# Fitting a Minibinder to a Plasmid Stabilization Protein

How do you cover a protein surface where greasy side chains lie among lysines, amides and exposed backbone? A binder has to shield the nonpolar parts from water without stranding polar groups that need partners. That is the problem at this site on a plasmid stabilization protein from Flavobacteriaceae, the target of a 64-residue helical minibinder. All structures and binding outcomes here come from computational prediction rather than measurement.

Target sequence: MEVVWGKKAENSYFKELERINNYHSQKEVENFKKLVDQIIYNLKTSVLEGKVSQKTKFNSFVISKQTTLYFDVNKEKSRLELLLFWQNKEDPSKLIEFLKEFE

Starting binder: MTEKEAKALRKLLAKLYKQRDGFGDMFMADPDLAGNPELAKAAQRVDNTIVSIEDILDEYEAEQ

Predicted complex (target, then binder):
Amino acid sequence: MEVVWGKKAENSYFKELERINNYHSQKEVENFKKLVDQIIYNLKTSVLEGKVSQKTKFNSFVISKQTTLYFDVNKEKSRLELLLFWQNKEDPSKLIEFLKEFE
Amino acid sequence: MTEKEAKALRKLLAKLYKQRDGFGDMFMADPDLAGNPELAKAAQRVDNTIVSIEDILDEYEAEQ
């Protein structure tokens, strides 16, 4: 399965790395990167399949207390699209607004 | 669904968030554990249950 990083996913990923670096440690930045790589590998190999939320219309995986990955799986095209690394404490209405652009 | 049922689901959801946080803490401390399919699937099951309960509560609250 091909992995495609959406622009918002890239931007939010690097924003999260910056936050972790500022408030935690370089070890935690390295662990977050590795964890994301493991999760993406599990998704692209169908170890994880996820459940589509009726509210957001997309799949999600909770990476940490602070971060949830939103993604879409196109089985016909054999493609995993990463949509957004969401900050769990942010306003839920912004989440819906960001995700509407992918509908 | 009744308000009594919604209150019970909110209490259960709070407990599920703690279990989700437990998986998150474990994987952040040792990311290699997320490479174990059984552990990754167990974490996903908690996430999926949370999503299901959140969808139920959101539909109920939209009707109120």
């Amino acid at each position: 399965m091909e992995v495609v990083w959406g622009k918002k996913a890239e931007n939010s990923y690097f924003k999260e790395l910056e936050r972790i670096n500022n408030y935690h440690s370089q070890k935690e930045v390295e662990n977050f990167k590795k964890l994301v790589d493991q999760i993406i590998y599990n998704l692209k190999t169908s170890v994880l399949e996820g459940k589509v939320s009726q509210k957001t219309k997309f799949n999600s995986f909770v990476i940490s207390k602070q971060t949830t990955l939103y993604f879409d799986v196109n089985k016909e095209k054999s493609r995993l699209e990463l949509l957004l690394f969401w900050q769990n404490k942010e306003d839920p209405s912004k989440l819906i607004e960001f995700l509407k652009e992918f509908e | 669904m009744t308000e009594k049922e919604a209150k019970a689901l909110r209490k259960l959801l709070a407990k599920l968030y703690k279990q989700r946080d437990g998986f998150g803490d474990m994987f952040m401390a040792d990311p290699d554990l997320a490479g174990n399919p059984e552990l990754a699937k167990a974490a996903q099951r908690v996430d999926n249950t949370i999503v299901s309960i959140e969808d139920i509560l959101d539909e109920y609250e939209a009707e109120q």

Each variant is built from the best design so far, the incumbent, and compared with it.

## M to E at position 28, D to W at position 47

Problem: If we introduce these substitutions in helices 1 and 3, should we expect the binder to improve?

Solution: No, expect a steep decline. The incumbent's M28 rests against target F32, L35 and S64, and its D47 hydrogen-bonds to the backbone of target V62. The variant cannot be placed reliably. Either charge in a greasy patch or the loss of a hydrogen-bonding carboxylate could be responsible.

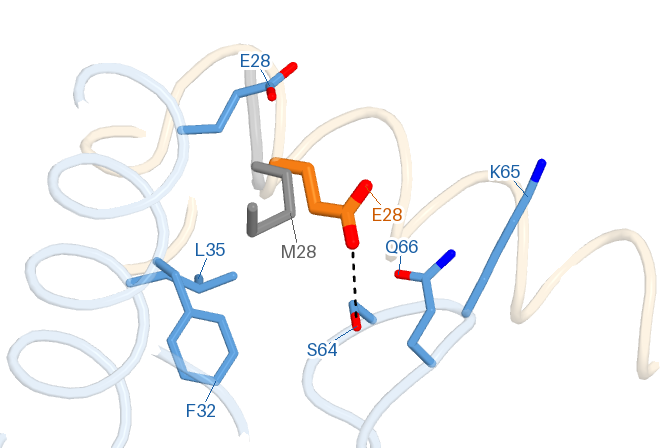
M to E at position 28 near target F32, L35 and S64, with the old side chain gray, the new one orange and target residues blue. Only one of the repeated predictions is pictured each time, with dashes for its possible hydrogen bonds; the text counts only contacts that most of the models share.

## G to V at position 24

Problem: Would valine in helix 1 be worth keeping for binding purposes?

Solution: Yes, predicted binding improves. Glycine only grazes target I63 and S64, whereas valine packs against both and K65, probably filling empty space. Binder Q44 also gains a hydrogen bond to the backbone of target G50. This variant becomes the incumbent.

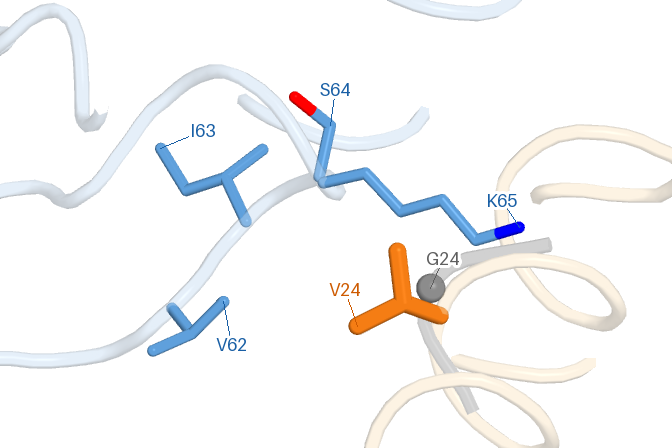
G to V at position 24 beside target V62, I63, S64 and K65.

## P to K at position 31, A to I at position 40, D to L at position 47

Problem: What do these substitutions in helices 2 and 3 do to affinity?

Solution: They lower predicted affinity sharply. In the incumbent, P31 meets target N31, K34 and L35, A40 meets target L48, and D47 bonds to the target backbone. Leucine's side chain cannot make that bond, but no convincing complex emerges, and the three effects cannot be separated.

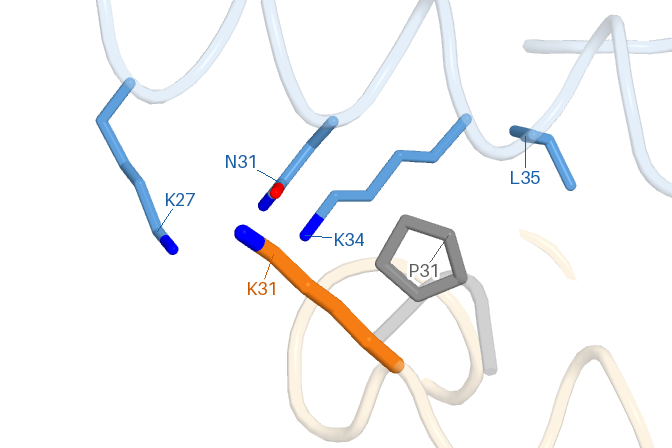
P to K at position 31, overlaid on the incumbent's pose near target N31, K34 and L35.

## P to N at position 31, D to T at position 55

Problem: Could these two neutral, polar side chains give a tighter hold?

Solution: No, the predicted hold is much looser. The variant replaces both the proline lying against target L35 and the helix 3 aspartate that bonds to the backbone of target Q54. Its placement is uncertain, and either substitution might be the cause.

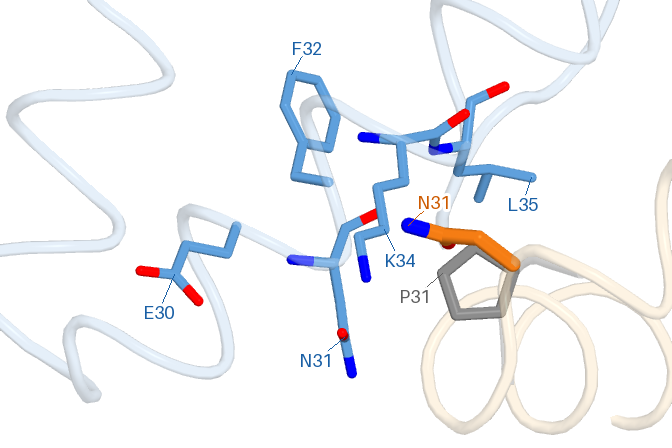
P to N at position 31, overlaid on the incumbent's pose near target N31, K34 and L35.

## P to I at position 31

Problem: Is this helix 2 variant a poorer binder than the incumbent?

Solution: Yes, it is predicted to be far poorer. Isoleucine touches target N31, K34 and L35 just as proline does, but binder M28 loses its backbone hydrogen bond to target N31 and its contact with target S64. Proline's rigid ring may help position the neighboring chain.

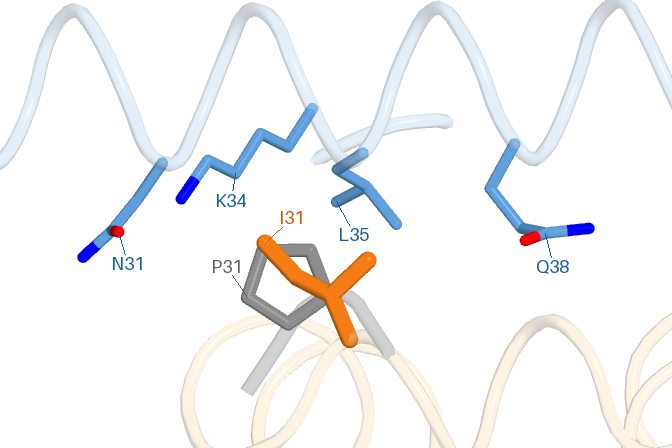
P to I at position 31 among target N31, K34, L35 and Q38.

## M to F at position 28

Problem: How would an aromatic ring here in helix 1 change the interaction?

Solution: It is expected to weaken it greatly. Phenylalanine keeps the contacts with target F32 and L35 and the backbone bond to target N31, but trades target S64 for target E28. Being hydrophobic seems insufficient, perhaps because a broad, flat ring fits less well than a flexible chain.

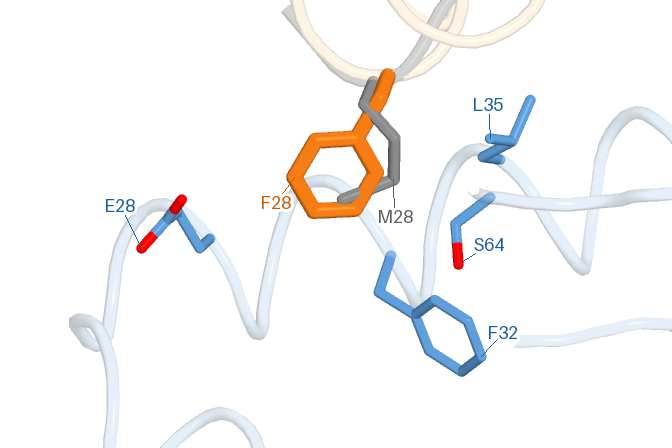
M to F at position 28 near target E28, F32, L35 and S64.

## R to Y at position 20

Problem: If we put tyrosine here in helix 1, should we expect improvement?

Solution: No, expect a large decline. Tyrosine keeps arginine's contact with target V62 and adds a hydrogen bond to its backbone, while binder D47 loses its own bond there and pairs with target K51. Binder M28 also leaves target S64. The new bond may come at the expense of a better arrangement.

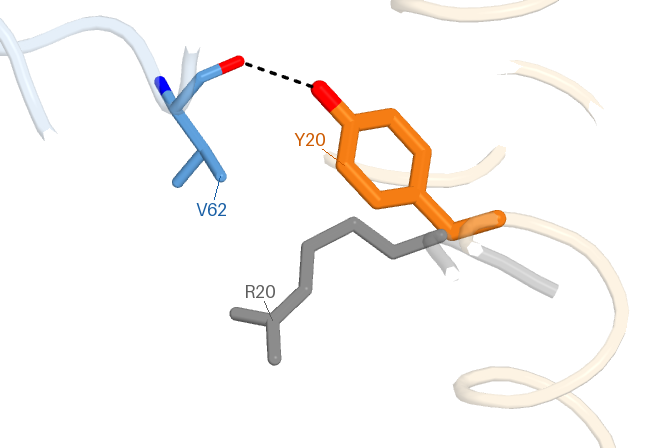
R to Y at position 20 beside target V62.

## D to T at position 25, K to M at position 41, S to H at position 52

Problem: Would these substitutions in helices 1 and 3 be worth keeping?

Solution: Not especially; predicted binding barely changes. Threonine gives up a salt bridge to target K65, methionine only brushes target V47 where lysine packs, and histidine loses serine's faint contact with target K51. These contacts may be dispensable, or the effects may offset one another. The incumbent stays.

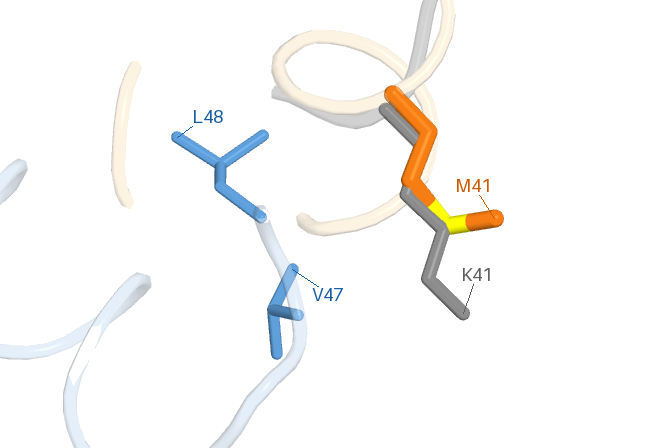
K to M at position 41 near target V47 and L48.

## Y to E at position 17, Q to Y at position 44, I to V at position 50

Problem: What does this trio in helices 1 and 3 do to affinity?

Solution: It lowers predicted affinity. At binder position 44, tyrosine still meets target L48 and reaches F61, but replaces hydrogen bonds to the backbone of target E49 and G50 with simple packing. Binder positions 17 and 50 make no lasting target contact before or after, though they could influence the fold.

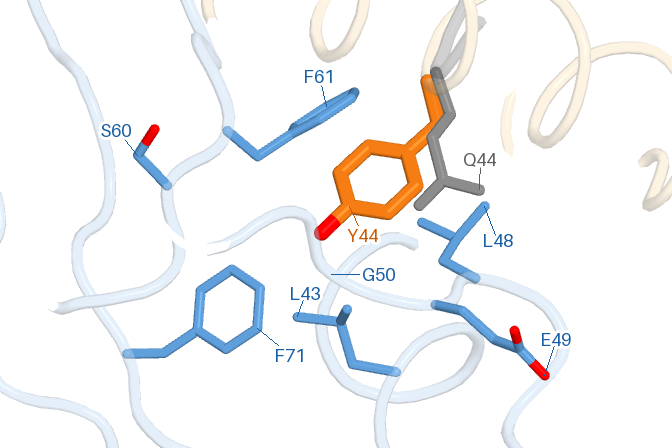
Q to Y at position 44 near target L48, E49, G50 and F61.

## D to Y at position 25, M to Q at position 28, A to H at position 40

Problem: Could these substitutions in helices 1 and 3 tighten the hold?

Solution: No, expect a far looser hold. The original residues supply a salt bridge to target K65 and nonpolar contacts with target F32, L35 and L48. The variant finds no dependable binding position, possibly because glutamine and histidine are too polar for those greasy surfaces.

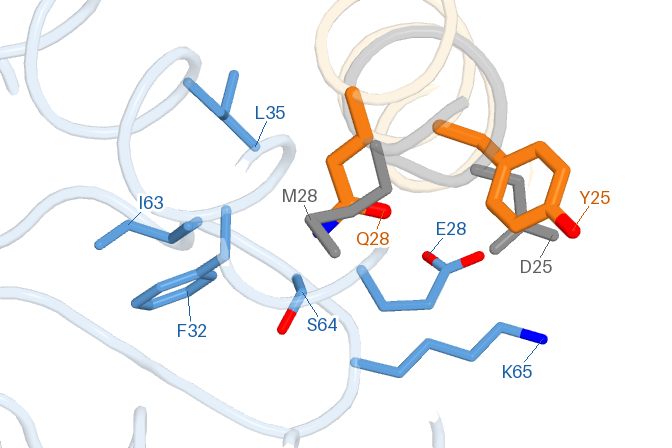
M to Q at position 28 and D to Y at position 25 near target F32, L35 and K65.

## P to L at position 31

Problem: Is the leucine variant a poorer binder than the incumbent?

Solution: Yes, far poorer in the prediction. Proline nestles against target N31, K34 and L35, while leucine yields no trustworthy complex. Together with the isoleucine result, this suggests that proline's shape or backbone constraint matters beyond its greasiness.

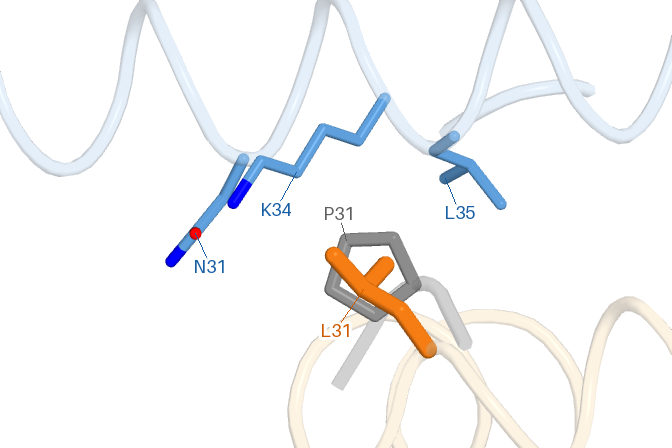
P to L at position 31 beside target N31, K34 and L35.

## Q to M at position 44, S to D at position 52, D to E at position 55

Problem: How would these helix 3 substitutions change the interaction?

Solution: They are predicted to strengthen it. Methionine gives up glutamine's hydrogen bonds but lies across target L48, E49, G50 and F61. Aspartate turns a faint contact with target K51 into a salt bridge. The longer glutamate keeps the bond to target Q54's backbone and adds one to target S53. Any of these could contribute, and all three are carried forward.

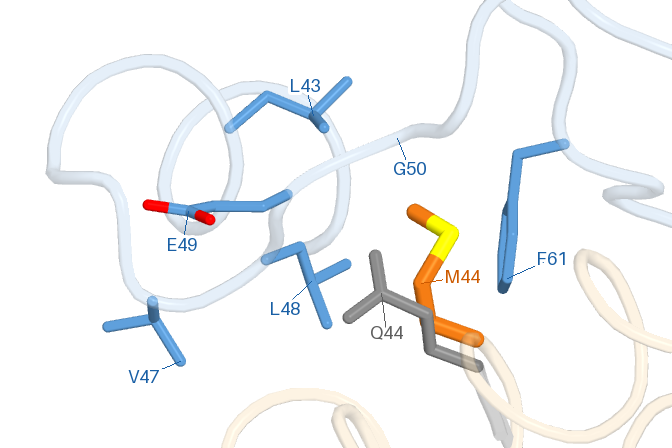
Q to M at position 44 near target L48, E49, G50 and F61.

## R to L at position 20

Problem: If we introduce leucine here in helix 1, should we expect improvement?

Solution: No, expect a severe decline. Arginine leans on target V62, while the leucine variant has no reliable placement. Since tyrosine also fares badly, arginine's length or charge may matter, though its packing contact alone doesn't explain why.

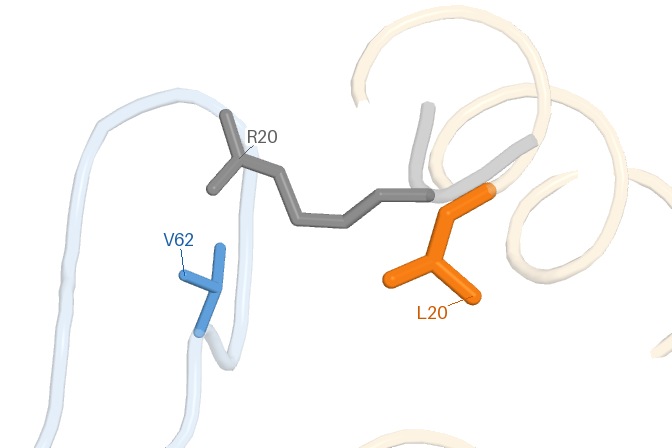
R to L at position 20, overlaid on the incumbent's pose beside target V62.

## M to L at position 28, D to Q at position 47

Problem: Would this pair in helices 1 and 3 be worth keeping?

Solution: Yes, modelled binding improves. Leucine preserves methionine's contacts with target N31, F32, L35 and S64. Glutamine, like aspartate, touches target F61 and V62 and bonds to the latter's backbone. The contacts explain little, although leucine may fit more snugly, and a neutral amide costs less to bury than a charge. Both join the incumbent.

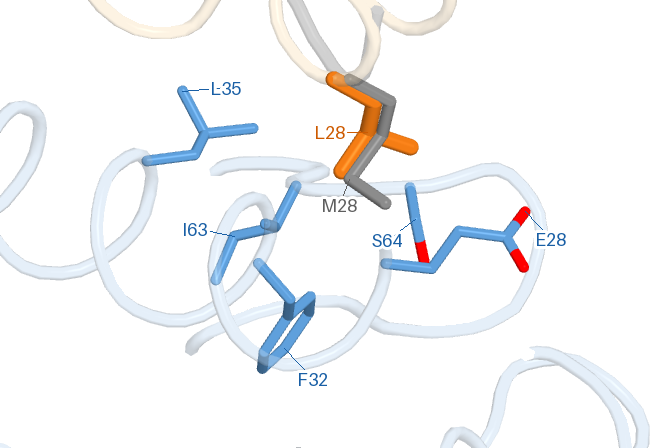
M to L at position 28 near target F32, L35 and S64.

## L to R at position 28, E to Y at position 55

Problem: What do arginine in helix 1 and tyrosine in helix 3 do to affinity?

Solution: They lower computed affinity substantially. Arginine forms a salt bridge with target E28 but abandons leucine's contacts, and binder V24 pulls away from target V62 and I63. Tyrosine still bonds to target Q54, though no longer to its backbone. Lost nonpolar packing is a plausible cause, but neither substitution is tested alone.

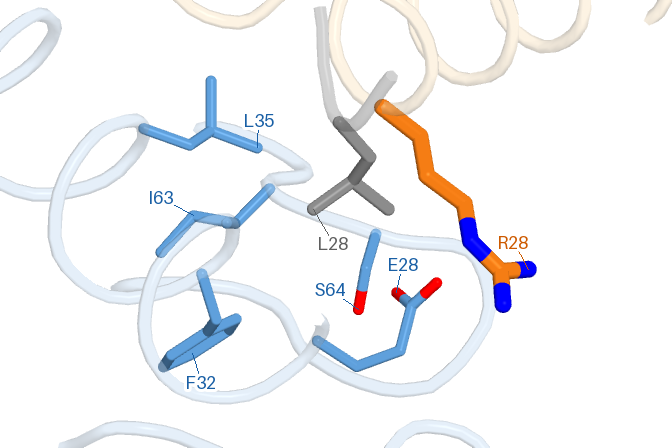
L to R at position 28 near target E28, F32 and L35.

## D to N at position 30, N to K at position 48, V to I at position 51

Problem: Could one loop substitution and two in helix 3 give a tighter hold?

Solution: Yes, a tighter hold is predicted. Lysine keeps asparagine's bond to the backbone of target E49, loses the one to target K51, and lies along target G50 and K51. Isoleucine meets target K51, where valine meets target S53. Binder position 30 has no steady target contact either way. These shifts don't clearly account for the gain, but all three substitutions are kept.

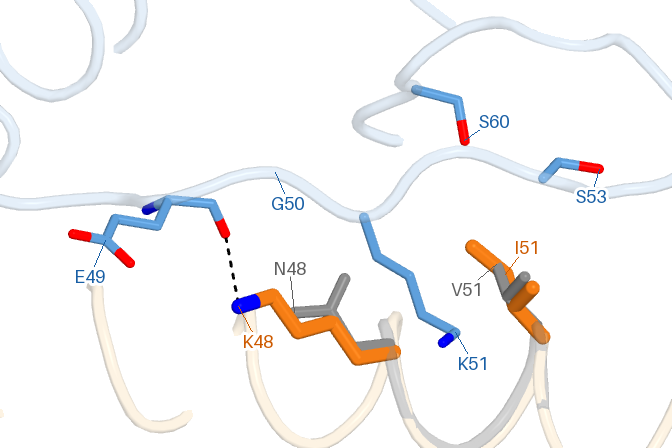
N to K at position 48 and V to I at position 51 near target E49, G50, K51 and S53.

## What the target wants from a binder

This last incumbent is the best design overall, with a confidently modelled interface and far better predicted binding than the start.

Final binder: MTEKEAKALRKLLAKLYKQRDGFVDMFLANPDLAGNPELAKAAMRVQKTIIDIEEILDEYEAEQ

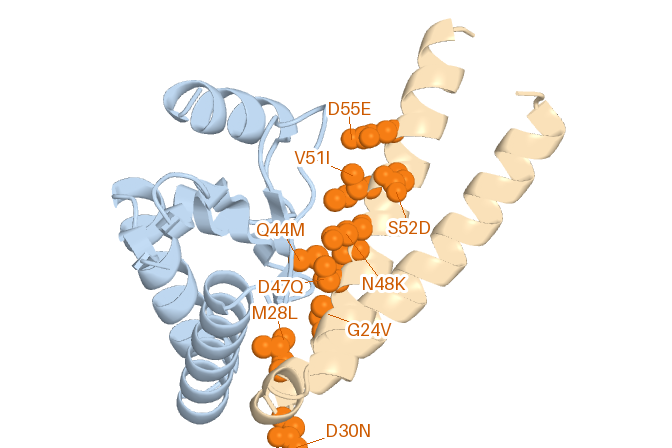
The final complex, with the target pale blue, the binder pale orange and side chains that differ from the start as orange spheres.

The predictions favor closely fitted nonpolar side chains on the binder: valine at 24 against the target strand from V62 to S64, leucine or methionine at 28 against target F32 and L35, and proline at 31. They also favor retaining arginine at 20.

Along helix 3, they favor methionine at 44 over target L48 and F61, a hydrogen-bonding side chain such as glutamine at 47 for target V62's backbone, and acidic residues at 52 and 55 facing target K51 and Q54. These preferences, like lysine at 48 and isoleucine at 51, come from grouped substitutions, so their individual value is uncertain.

The predictions argue against replacing binder P31 or R20, and against charged, polar or aromatic side chains at binder position 28, even when they offer a new contact.